Designing a nanobody against an Ixodes regucalcin/SMP30 protein

The target is the putative calcium-binding protein regucalcin/SMP30 from Ixodes.

Target sequence: MKVEQAGARRNALGEGPHWDYRSSTLLYVDATTGDIMRFDPLAKTETDVIHLDGEIGNLIPYAEDNRKLMVCMNNGVYKLDLDTGEQTLLAEMFGPDPPLRSRINDGKCDAMGRLWAGNRQVFIDFKTTPGYESLGLPDGMTTDVNDKIWMACFGSGSIIQVDPETAKILNTIKFPTKFTTSCCFGGNNYDVLYVTSASIFSDSPQPADGLLYQVTELGTRGKAAFEFAG

Starting nanobody, numbered sequentially: EVQLVESGGGLVQTGGSLRLSCTASGSDLRKYNIGWYRQVPGTQYELVAGIFLLVRKDYEDSVKGRFTISRDNAKNTLYLQMNSLKPEDTGMYYCAGLNVPDMKTSWGQGTQVTVSS

The two are predicted to dock like this:
Amino acid sequence: MKVEQAGARRNALGEGPHWDYRSSTLLYVDATTGDIMRFDPLAKTETDVIHLDGEIGNLIPYAEDNRKLMVCMNNGVYKLDLDTGEQTLLAEMFGPDPPLRSRINDGKCDAMGRLWAGNRQVFIDFKTTPGYESLGLPDGMTTDVNDKIWMACFGSGSIIQVDPETAKILNTIKFPTKFTTSCCFGGNNYDVLYVTSASIFSDSPQPADGLLYQVTELGTRGKAAFEFAG
Amino acid sequence: EVQLVESGGGLVQTGGSLRLSCTASGSDLRKYNIGWYRQVPGTQYELVAGIFLLVRKDYEDSVKGRFTISRDNAKNTLYLQMNSLKPEDTGMYYCAGLNVPDMKTSWGQGTQVTVSS
């Protein structure tokens, strides 16, 4: 597996990577500065940056028009037009979950380092599960074509591949930063793993913190990401 | 090192509302993964709602649409707004967090929520 810096932008909290197959680019955010970026792997730079005045928790493209995003920001859920920058409040956080036909159904993490399965049972407790004790915190995750989980381990600077049936760690990828936050598969064959990172959590951030990384030569590939049905 | 103090619990009728507060001192909540946990007697602690890595909010399925977690950075305070309360929401509610830089956990002493029929 080959780990490389993908772009030069240094993010406070890189998050929400999403491969846009229609343009062969990566969407991702700086969650704390409110920036949404489109990273072009061929140009090795962000070709589009849209600033929102708020903290961004998540984004999902609309299935029918990937120039529109559902964006969780501050205390609300918004529809964002990437061409005009127009924002429409869809719901406040006190309302129901965003209406999704596709599932945001990956496991959930809690503040104590526990990964919860979709059936509301603890799947992996990073504090007590053998082999997980030094990995820090589970963060953003995705799945490959063999239904193995690829998960950012915040604080250890790693991505792990996990067998969800046994909790066995199948592979570990180390990064130049401790603050890996999320990952997704991209590239035209979904054979590149893009990895976001943060710089905001250290009093003395290092040059490697907050960069977008890419991993090639994985020996596997991912699947197209879920999109918001509207 | 960080001190977490919960408040806002009490007795409320079914369908009522409460707002729990968790005020931190000794450290900045922005460096914490932090949330609300509850324990019904004879059960494990369960996550009710959490804020992870500043921006990720997550909720137990049974409270989605009724409870809202938020953080006021200027007051160094975490909130849980609890609406449409049910008797099943009765329990001891704890503010608990993990300091992201050093991975140490802290728990408050808890606040009792009792929902009467």

All structures and outcomes here are computed predictions, with nothing measured experimentally.

What does Lys57Tyr do in CDR2, where the nanobody's lysine hydrogen-bonds to target Asn75 and the backbone of Asn74? The variant ranks higher and becomes the parent sequence. Tyrosine rests against target Asn74, Met93 and Phe94, suggesting that this partly hydrophobic patch suits a ring. Elsewhere, nanobody Asp58 gains a salt bridge to target Arg120, while nanobody Lys64 loses one to target Asp97.

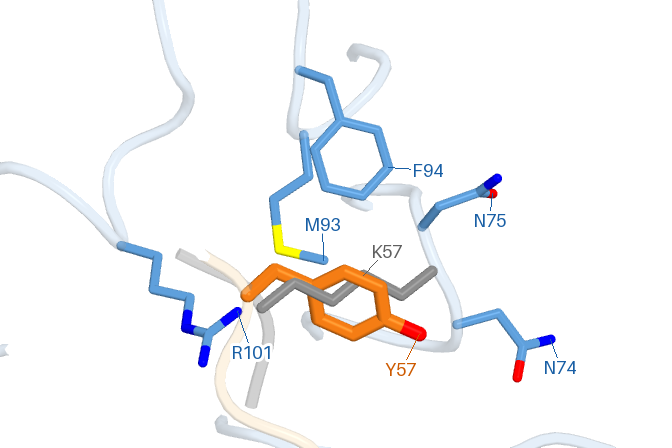
Lys57Tyr, with the old side chain gray, the new one orange, and target residues including Asn74, Met93 and Phe94 blue. In every panel, a dashed line is a polar contact in that particular model; the text follows the consensus of the predictions, so the two can differ.

Nanobody Leu53 touches target Asp139, Phe154 and Phe201, so how does Leu53Lys fare? It ranks about the same, and the parent sequence stays. Lysine keeps those neighbors and forms a salt bridge with Asp139, a gain perhaps offset by the cost of burying charge beside aromatic rings.

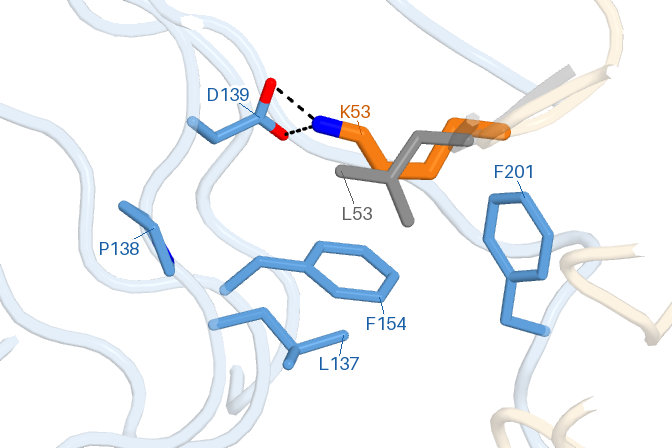
Leu53Lys beside target Asp139, Phe154 and Phe201.

What follows when Tyr57Gln replaces the ring lying against target Asn74, Met93 and Phe94? This variant ranks lower. The nanobody shifts, and glutamine hydrogen-bonds to target Asn75, which apparently cannot make up for the lost aromatic packing.

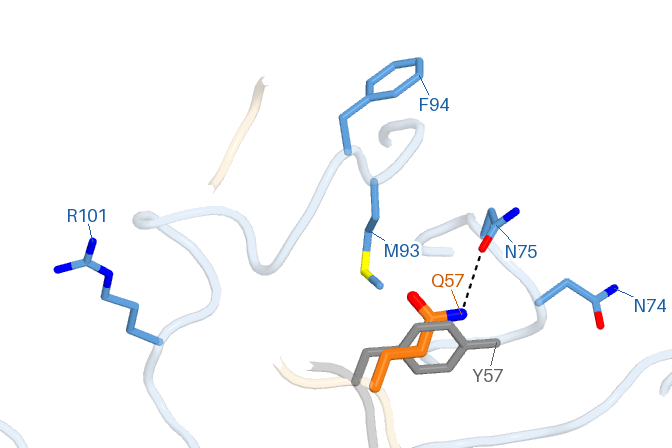
Tyr57Gln with target Asn74, Asn75, Met93 and Phe94.

How does Tyr57Asp do, putting an acid where tyrosine meets that same patch? It ranks far lower, and the nanobody cannot be placed reliably on the target. A short, charged side chain is plausibly a poor partner for methionine and phenylalanine.

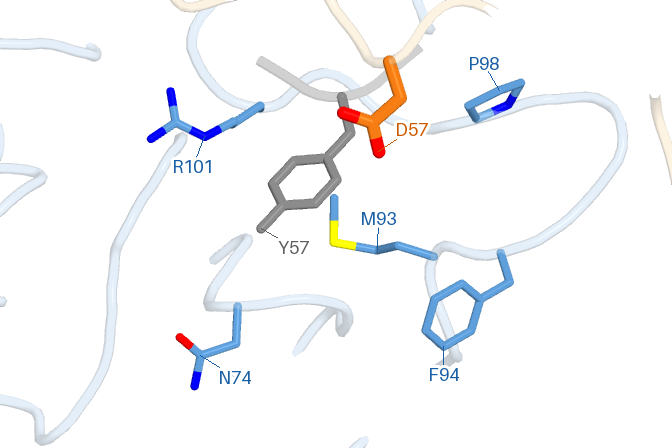
Tyr57Asp near target Asn74, Met93 and Phe94.

Nanobody Phe52 lies along target Cys109, Asp110 and Ala111; what comes of enlarging it with Phe52Trp? The ranking is essentially unchanged, so phenylalanine stays. Tryptophan covers the same residues and adds a hydrogen bond to the Cys109 backbone. The site seems to accept a larger ring without rewarding it.

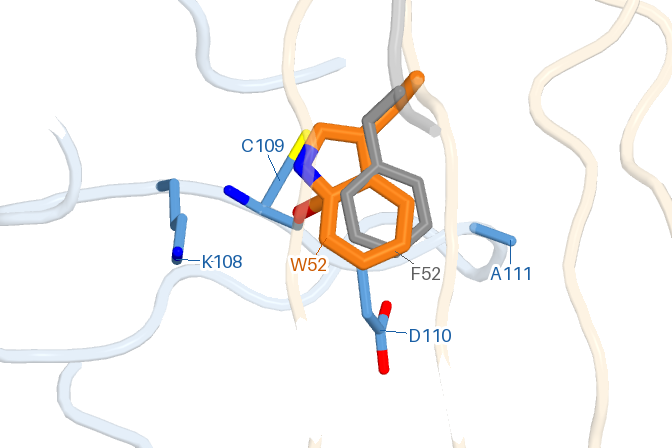
Phe52Trp alongside target Cys109, Asp110 and Ala111.

What about Tyr57Lys/Met103Phe, which changes both the tyrosine on target Asn74, Met93 and Phe94 and a CDR3 methionine touching target Leu137? The pair ranks lower, with no dependable binding geometry. Giving up the earlier tyrosine gain probably contributes, though the new phenylalanine may matter too.

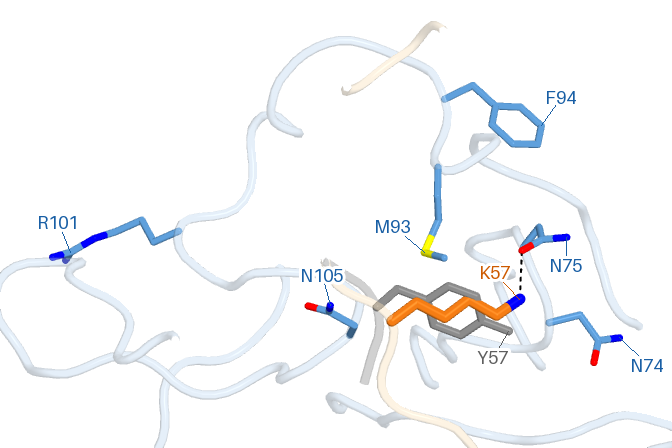
The Tyr57Lys mutation near target Asn74, Asn75, Met93 and Phe94.

Nanobody Tyr59 also leans on target Phe94, so what is the effect of Tyr59Arg? The variant ranks far lower. Its position on the target is too uncertain to read contacts from, but trading a ring for a charge beside phenylalanine is a possible cause.

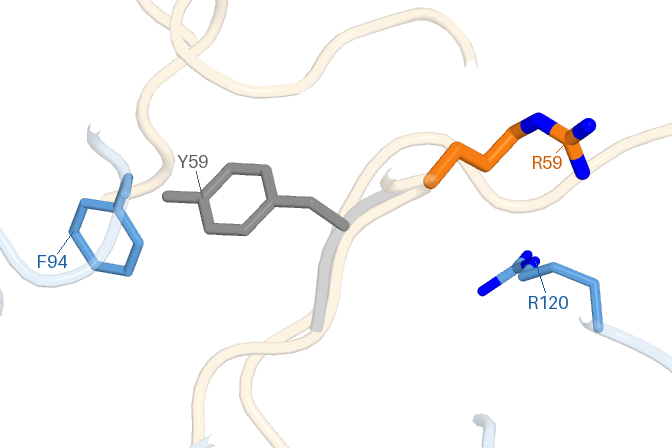
Tyr59Arg laid onto the parent sequence's pose, with target Phe94 and Arg120.

And if Tyr59Met offers target Phe94 a flexible, nonpolar chain in place of that tyrosine? This also ranks far lower, again without a trustworthy pose. Charge alone therefore cannot explain both results, and the tyrosine's flat aromatic shape is probably what counts.

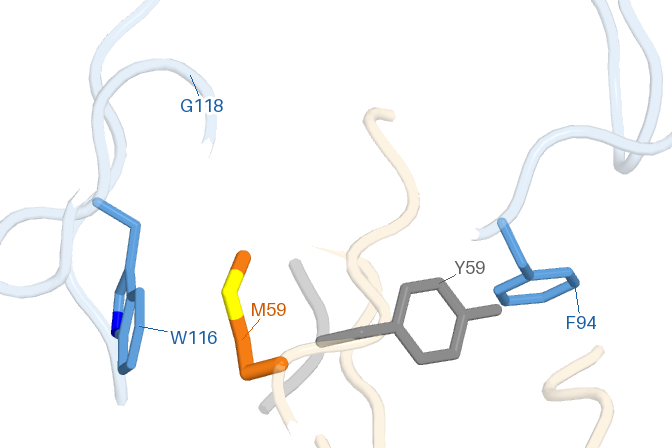
Tyr59Met with target Phe94, Trp116 and Gly118.

Where does Leu53Phe/Met103Leu land, given that the leucine meets target Asp139, Phe154 and Phe201, and the methionine target Leu137? It ranks higher and is carried forward as the parent sequence. Nanobody Phe53 keeps the old neighbors and also reaches Leu137, which nanobody Leu103 still touches. Fuller hydrophobic packing may be the reason, but neither mutation can be credited alone.

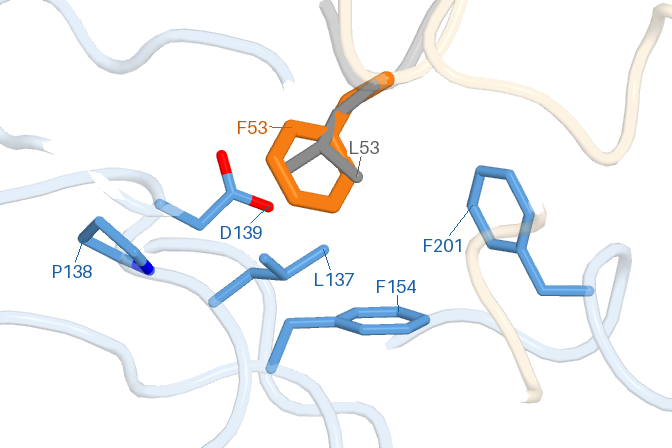
The Leu53Phe mutation among target Leu137, Asp139, Phe154 and Phe201.

What happens when Phe52Thr puts a small polar residue in place of the ring on target Cys109, Asp110 and Ala111? The result ranks far lower. Threonine only grazes Cys109, the nanobody moves, and its Leu54 leaves target Ile200 and Phe201. Bulk at position 52 probably helps seat the rest of CDR2.

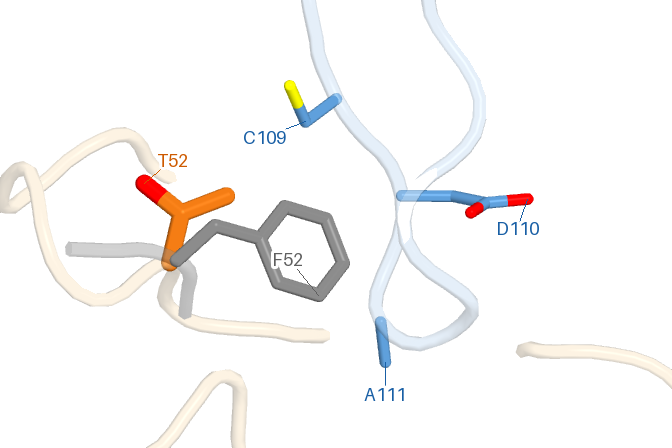
Phe52Thr beside target Cys109, Asp110 and Ala111.

In CDR1, nanobody Asn33 contacts target Ala111; how does Asn33Thr compare? It ranks lower. Threonine still touches Ala111, so the local contacts do not explain the drop. Nanobody Tyr57 does lose touch with target Phe94, hinting at an indirect effect.

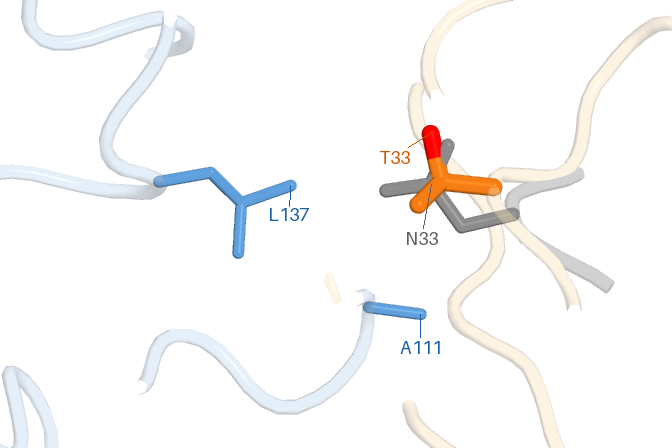
Asn33Thr with target Ala111 and Leu137.

What does Phe52Leu/Arg56Tyr bring, replacing the ring on target Cys109, Asp110 and Ala111 along with an arginine salt-bridged to target Glu15 and Asp139? Together the mutations rank lower. Leucine retains the ring's partners, while tyrosine hydrogen-bonds to Glu15 and touches target Gly57. Lost charge pairing, reduced bulk at position 52, or both could be responsible.

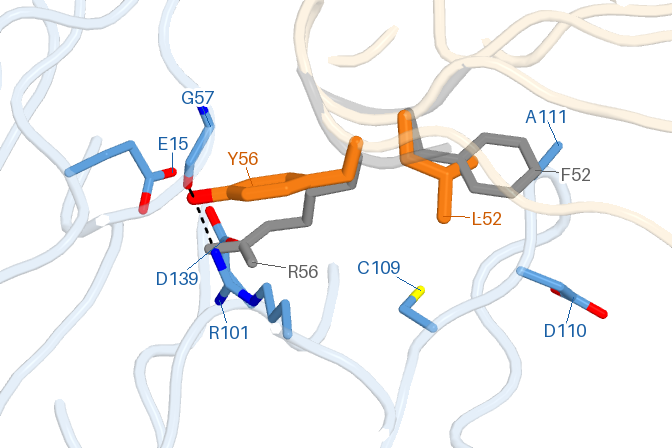
Phe52Leu/Arg56Tyr with target Glu15, Gly57, Cys109, Asp110, Ala111 and Asp139.

Nanobody Pro101, in CDR3, sits against target Phe201, so what does Pro101Leu change? This variant ranks far higher and becomes the parent sequence. Leucine keeps Phe201 and extends to target Phe179, probably burying more aromatic surface; removing proline may also let the loop adjust. The gain comes even though nanobody Asp58 loses its salt bridge to target Arg120.

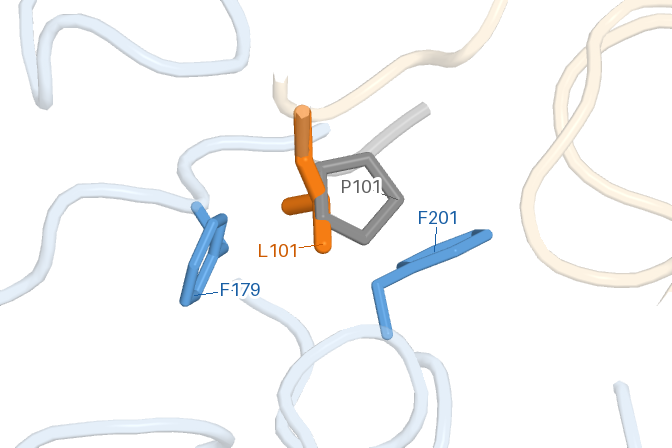
Pro101Leu beside target Phe179 and Phe201.

How does Gly97Ala fare, adding a methyl group where the nanobody's glycine only brushes target Met112? It ranks about level and is not kept. Alanine finds no consistent partner on the target, which may explain the indifference, although nanobody Leu101 loses contact with target Phe201.

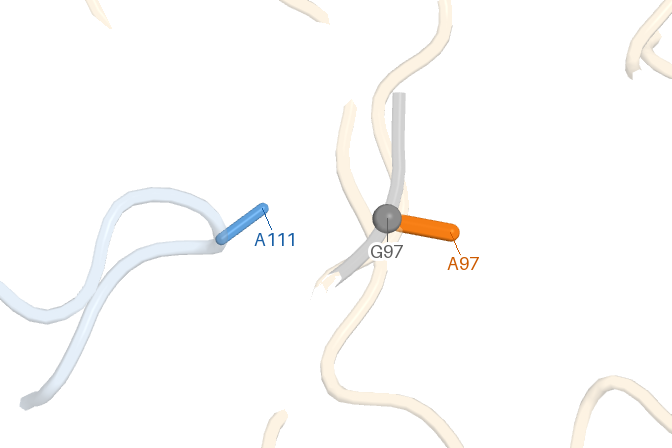
Gly97Ala near target Ala111.

What results from Lys31Tyr/Leu103Phe, when the lysine forms a salt bridge with target Asp203 and the leucine rests on target Gly136 and Leu137? The combination ranks lower. Tyrosine hydrogen-bonds to Asp203 and touches target Phe201, while phenylalanine keeps the leucine's neighbors. Nanobody Phe53, meanwhile, loses Phe201. That loss or the missing salt bridge may be the cost, but the mutations' effects cannot be separated.

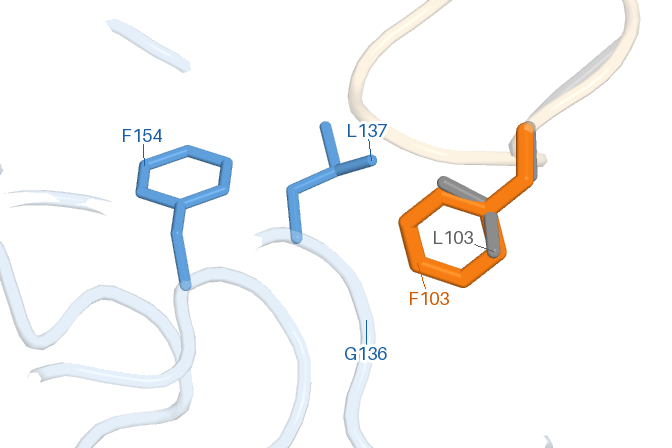
The Leu103Phe mutation with target Gly136, Leu137 and Phe154.

The best design overall carries Leu53Phe/Lys57Tyr/Pro101Leu/Met103Leu. It ranks far higher than the starting nanobody, and its interface is predicted with confidence.

Final sequence: EVQLVESGGGLVQTGGSLRLSCTASGSDLRKYNIGWYRQVPGTQYELVAGIFFLVRYDYEDSVKGRFTISRDNAKNTLYLQMNSLKPEDTGMYYCAGLNVLDLKTSWGQGTQVTVSS

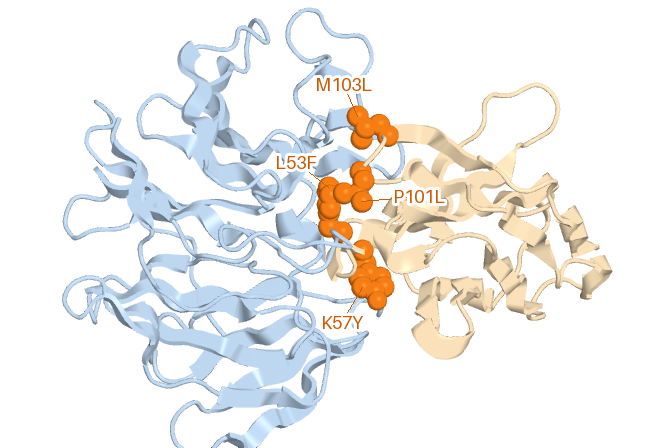
The whole final complex, with the target pale blue, the nanobody pale orange and the mutated side chains as orange spheres.

For this target, the predictions favor hydrophobic packing from CDR2 and CDR3. That means a ring at nanobody position 52 against target Cys109 to Ala111, tyrosines at 57 and 59 against target Phe94, and leucine at 101 across target Phe179 and Phe201. Nanobody Phe53 and Leu103 are favored as a pair around target Leu137.

Salt bridges accompany this packing, from nanobody Arg56 to target Glu15 and Asp139, and from nanobody Lys31 to target Asp203. These charges look worth keeping, though each was replaced only alongside another mutation. The predictions disfavor lysine, glutamine or aspartate at nanobody position 57, arginine or methionine at 59, and threonine at 33 or 52, while phenylalanine at 103 appears only in lower-ranking pairs. They give little reward for an extra polar bond at 52 or 53, and more for covering the target's aromatic side chains.